The target is a DUF306 domain-containing protein from Pedobacter.

Target sequence: MKNYLYVLFLACLLGSCLEKVDLASLNGSKWELTELPGKTLPANGKGTLNIDGNKIGGKAFCNGFGGSVEVTGNKIRIGEIISTKMFCEQLSEFEQAYISALERANTVKMEGAKLVLSDDGQKLLVFSKTN

Starting minibinder: SPLSNEEFIELMEELLEIFEEGREEEYPEAASEIIEDLERRGPPDDDQRYLKQILEAFVEGTTSEIWVFMAEYFLEEVIEELREEQ

All structures and outcomes described here were computed, not measured, with each design judged at its predicted interface.

## Mutant 1: I66→F/F74→Y

The I66→F/F74→Y mutant, set against the starting design, was predicted to be a far weaker binder. In the binder's fourth helix, I66 had rested on the target's G66, G67 and I82, and F74 on its K59. The mutant docked differently, with F66 over target N50, G57 and G58, and Y74 against I82 and K85, hydrogen-bonded to the S83 backbone. The added bulk may not have suited the original fit, though neither swap could be blamed individually. The starting design remained the current lead.

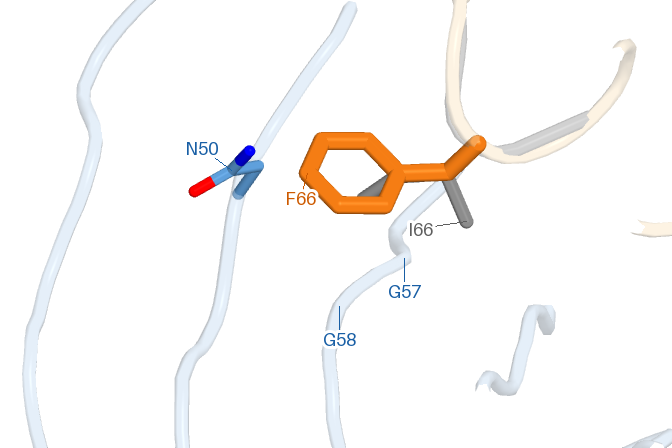
I66→F near target N50, G57 and G58, with the old binder laid onto the new pose, the old side chain gray, the new one orange and target residues blue. In every panel, a dashed line is a polar contact in that particular model; the text counts only contacts that most of the models share.

## Mutant 2: D46→F/I66→H

D46→F/I66→H, compared with the current lead, was predicted to reduce affinity. Binder position 46, in the third helix, made no lasting contact as either residue. H66 kept the isoleucine's partners, reached target S68, and formed hydrogen bonds with E80 and the G67 backbone. These bonds may not have repaid the cost of partly burying a polar ring, although F46 could also have contributed.

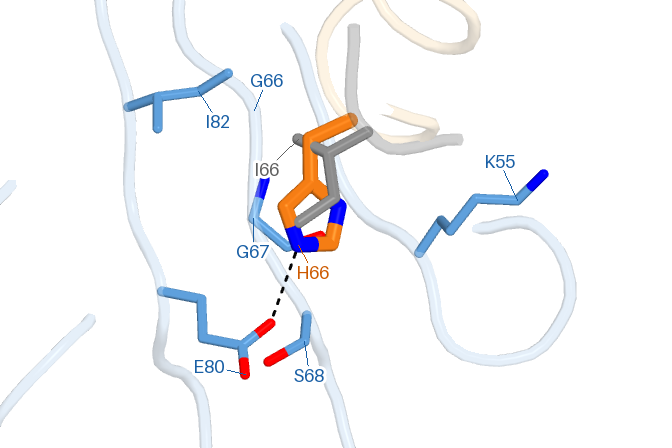
I66→H among target G66, G67, S68, E80 and I82.

## Mutant 3: I66→S/F69→W

With I66→S/F69→W, the binder was expected to hold the target much less strongly. Its F69, in the fourth helix, had covered a patch of target strands formed by N50, D52, K55, I56 and G57, whereas W69 met only K55. The small S66 retained only target I82, and binder R49 left target M86. Much of the helix's close packing was gone, which probably explained the drop.

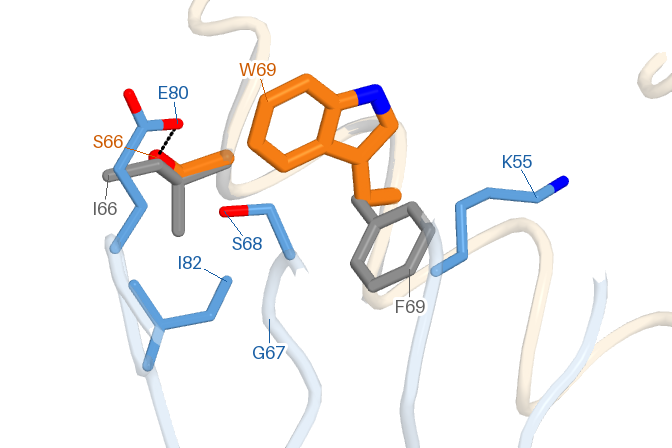
I66→S/F69→W near target K55, G67 and I82, with the old binder laid onto the new pose.

## Mutant 4: Q53→E

Basically, Q53→E pushed predicted binding sharply upward. Glutamate lay against the same target loop residues as glutamine, T84 and M86, so the local contacts did not explain the gain. Elsewhere on the third helix, binder D46 formed a salt bridge with target K59, perhaps reflecting a subtle change in seating. This mutant became the current lead, and E53 was carried forward.

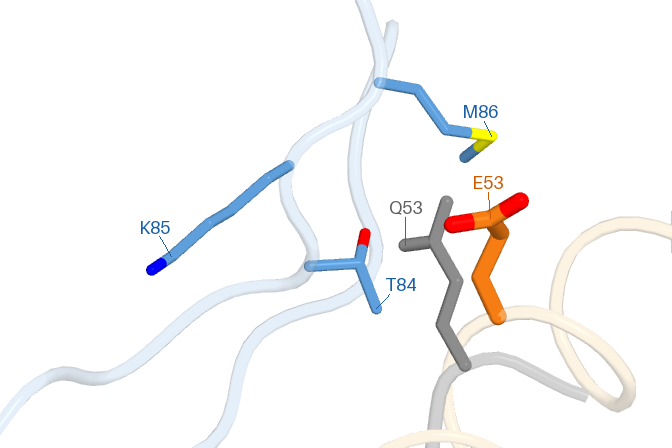
Q53→E beside target T84, K85 and M86.

## Mutant 5: M70→T

Scoring placed M70→T far below the current lead in predicted binding. The binder's long, flexible methionine had lain across target F65, G66 and I82. Threonine offered only a hydrogen bond to the F65 backbone and was probably too short to fill that space. Binder W67 gained target S83, but the salt bridges from binder D46 and E65 to target K59 and K55 disappeared, as did binder Y50's hydrogen bond to the target's C62 backbone.

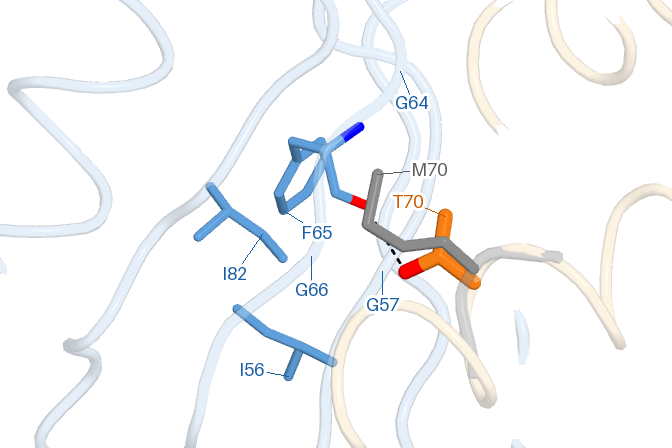
M70→T near target F65, G66 and I82.

## Mutant 6: D46→Y/F69→D

Benchmarked against the current lead, D46→Y/F69→D ranked far lower for predicted binding. Y46 traded the salt bridge with target K59 for a hydrogen bond to the F61 backbone. D69 paired with target K55 but left the rest of the phenylalanine's patch. Other contacts shifted too, with binder Y50 losing its bond to target C62. The missing ring was a plausible cause, though the swaps were not separated here.

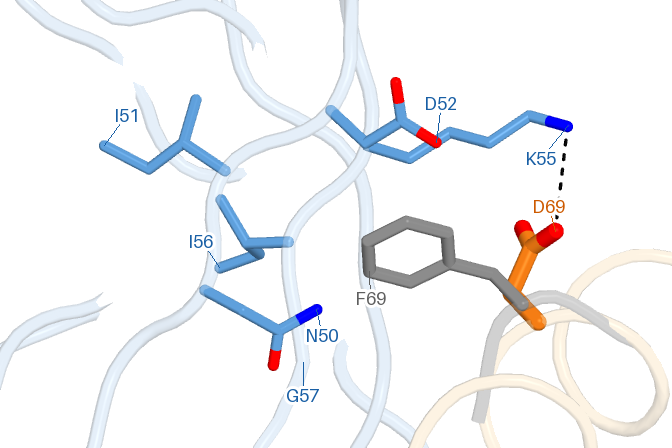
F69→D near target N50, D52, K55, I56 and G57.

## Mutant 7: F69→K

The F69→K mutant was modelled as a much weaker binder than the current lead. Lysine formed a salt bridge with target D52 and still touched K55, but gave up N50, I56 and G57. The bridge from binder D46 to target K59 also broke. This single swap suggested that an exposed charge pair was a poor substitute for a ring covering the strands.

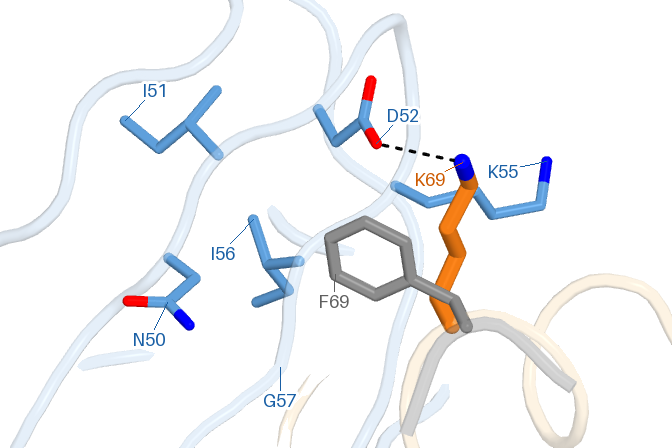
F69→K near target D52, K55, I56 and G57.

## Mutant 8: F74→E

F74→E was predicted to lower affinity relative to the current lead. The binder's phenylalanine had leaned on target K59, whose long hydrocarbon stem can support a ring. Glutamate formed a salt bridge with that lysine instead, while binder D46 lost its own. The design thus seemed to exchange one charge pair for another and sacrifice nonpolar contact along the way.

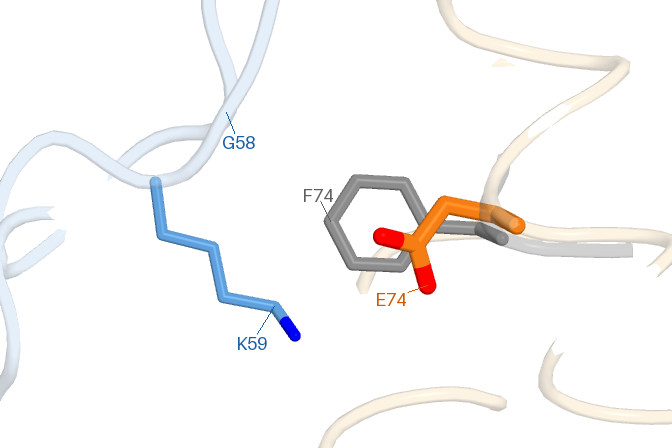
F74→E beside target G58 and K59.

## Mutant 9: F69→M

Edited by F69→M, the binder was expected to bind far less strongly than the current lead. Methionine preserved the contacts with target N50, K55, I56 and G57, missing only D52. So large a penalty for so similar a footprint implied that being hydrophobic was not enough. Glycine leaves the target's backbone exposed, and a flat, rigid ring probably covered it better than a flexible chain.

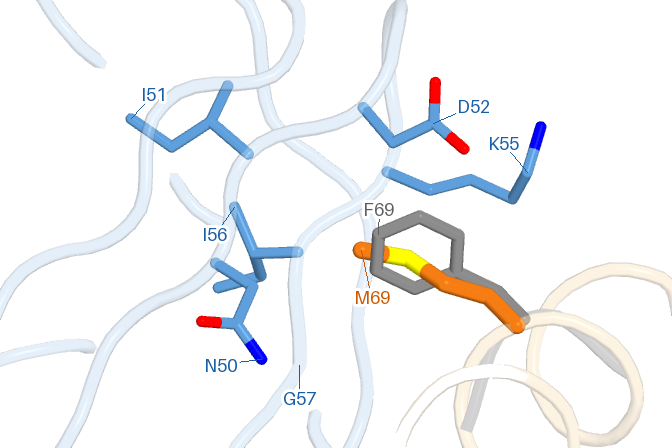
F69→M over target N50, K55, I56 and G57.

## Mutant 10: F69→R

F69→R drove predicted binding steeply downward from the current lead. The mutant could not be placed reliably on the target, so no particular arginine contact could be trusted. The result was consistent with this patch preferring phenylalanine to a long, charged side chain.

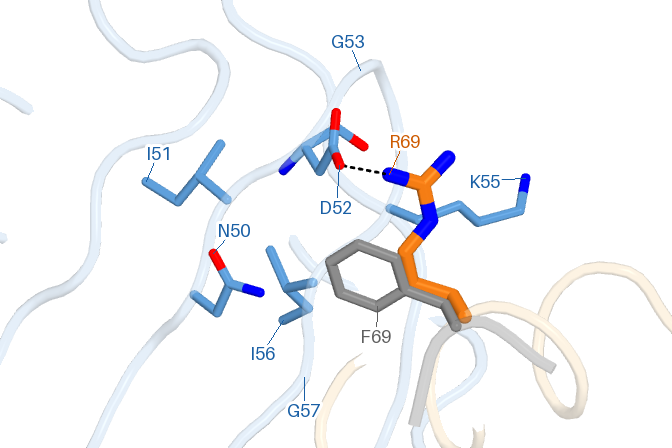
F69→R with target N50, D52, K55, I56 and G57.

## Mutant 11: I54→M/Y73→K

Scoring of I54→M/Y73→K put its predicted binding far beneath the current lead's. Binder I54, in the third helix, had only grazed target T84, and methionine made no persistent contact. In the fourth helix, Y73 had touched target K30 and N50, while K73 kept only N50, possibly repelled by the like charge of K30. Binder Y50 gained target T84 but lost its hydrogen bonds to the F61 and C62 backbone, and binder D46 lost its salt bridge. Either swap could have caused this wider disturbance.

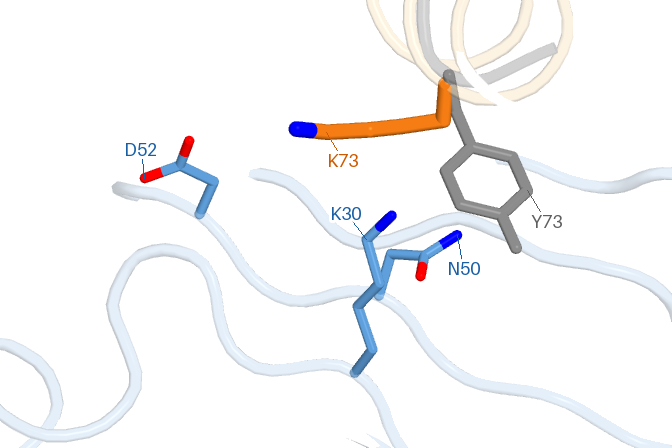
Y73→K near target K30, N50 and D52.

## Mutant 12: E53→S

Measured only in the model against the current lead, E53→S ranked about equally for binding. Serine still touched target T84 and M86, so neither glutamate's length nor its charge appeared necessary. With no clear gain, the lead kept E53.

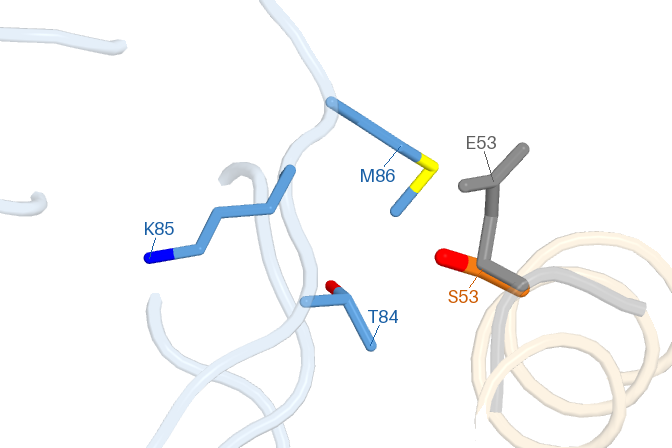
E53→S beside target T84, K85 and M86.

## Mutant 13: E53→R

The E53→R mutant was predicted to be roughly equivalent to the current lead as a binder, and E53 again stayed. Arginine also rested against target T84 and M86. Since acidic, small neutral and basic side chains all fared alike, charge attraction was an unlikely reason for the earlier gain. Why glutamine had done worse remained unexplained.

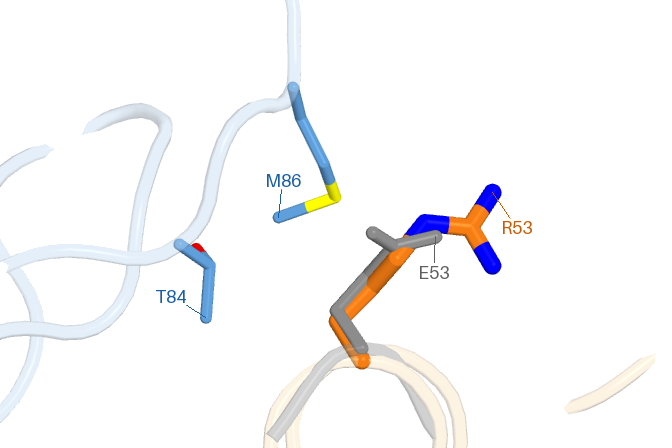
E53→R beside target T84 and M86.

## Mutant 14: I66→L/F69→W

I66→L/F69→W, compared with the current lead, was predicted to cut affinity severely. L66 kept target G66, G67 and I82 and added K55. W69 covered most of the phenylalanine's patch and hydrogen-bonded to target D52, but left N50. Binder Y73 gained a hydrogen bond to N50 while leaving target K30, and binder D46 and E65 lost their salt bridges. The larger ring may have unsettled the helix's seating, although tryptophan was never tested alone.

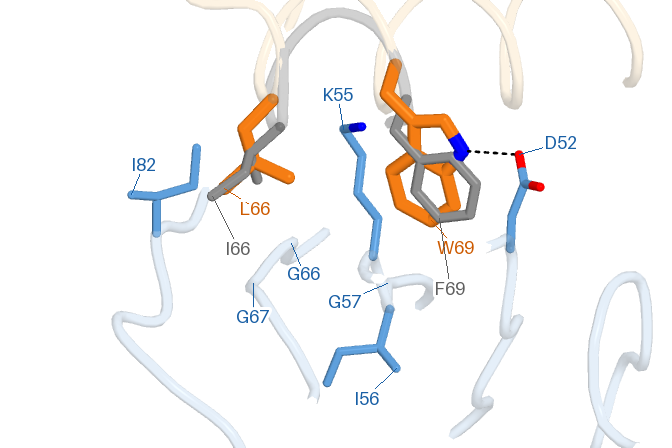
I66→L/F69→W against target D52, K55, I56, G57, G66, G67 and I82.

## Mutant 15: A57→G/Y73→L

Given A57→G/Y73→L, the binder was expected to bind more strongly than the current lead. Position 57, in its third helix, made no consistent contact before or after. L73 kept target N50 and exchanged K30 for G57. Binder W67 gained target S83 and F74 gained G58, while F69 left N50 and E65 lost its salt bridge with K55. The smaller side chains may have let the helices settle closer, but neither swap could claim the credit alone. Both were carried forward with E53 in the new lead.

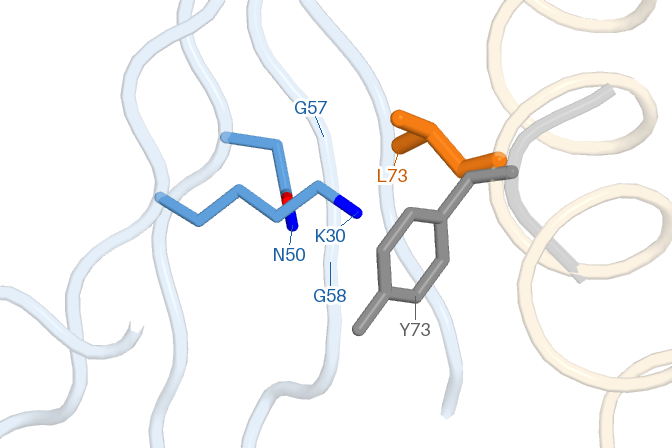
Y73→L near target K30, N50, G57 and G58.

## Mutant 16: I34→V/Y50→N

Overall, I34→V/Y50→N left predicted binding about level with the current lead, which was retained. Position 34, in the binder's second helix, had no regular target contact either way. Binder Y50, in the third, had lain against target K59, C62, N63, G64 and M86 and hydrogen-bonded to the F61 and C62 backbone. Asparagine kept the C62 bond and the contacts with N63 and M86, and added bonds to T84 and the G64 backbone. Binder E53 also bonded to the target's K85 backbone. These gains may have offset the missing ring and other losses, including binder D46's salt bridge.

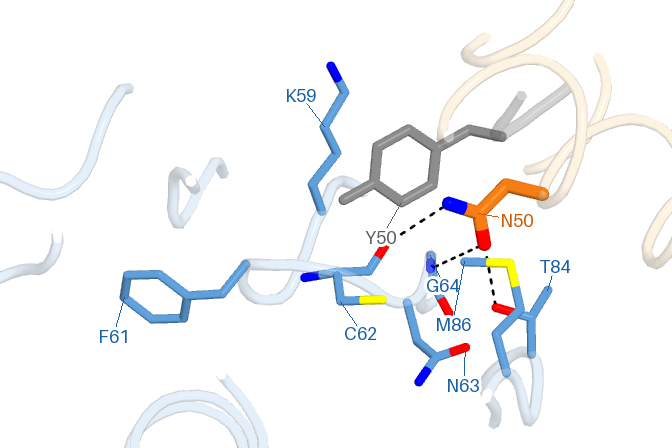
Y50→N among target K59, F61, C62, N63, G64, T84 and M86.

## What the target wanted

The best design carried Q53→E/A57→G/Y73→L and was predicted to bind far better than the start, with a confidently modelled interface.

Final sequence: SPLSNEEFIELMEELLEIFEEGREEEYPEAASEIIEDLERRGPPDDDQRYLKEILEGFVEGTTSEIWVFMAELFLEEVIEELREEQ

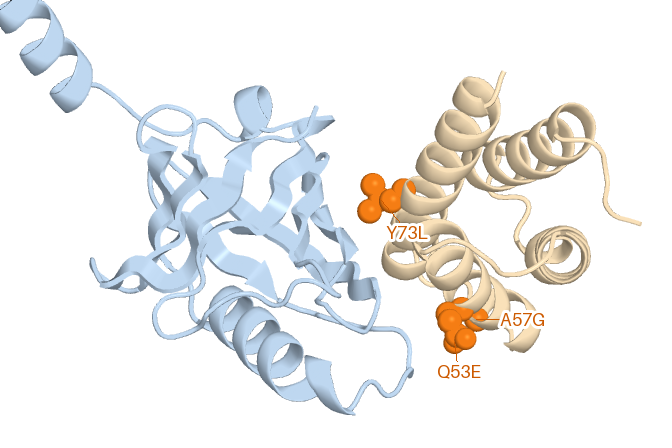
The final complex, with the target pale blue, the binder pale orange and side chains that differ from the start as orange spheres.

The predictions favored a nonpolar face on the binder's fourth helix, fitted to the target's glycine-rich strands and neighboring I82. The clearest needs were phenylalanine at 69, over target D52, K55, I56 and G57, and methionine at 70, across F65, G66 and I82. Phenylalanine at 74 outperformed glutamate beside target K59. Isoleucine at 66 and leucine at 73 were also favored, though only on the evidence of paired swaps. Binder W67, against target I82, S83 and T84, was never varied.

The third helix was more tolerant. Binder position 50 accepted tyrosine or, in a paired swap, asparagine, both hydrogen-bonding to the target's C62 backbone. Position 53 did equally well with glutamate, serine or arginine, and worse with glutamine. Acidic residues completed the interface, with binder D46 and D47 pairing with target K59, and E77 with K30.

Above all, the predictions argued against replacing F69, shortening M70 to threonine, or giving up the fourth helix's close nonpolar packing for a new salt bridge or hydrogen bond.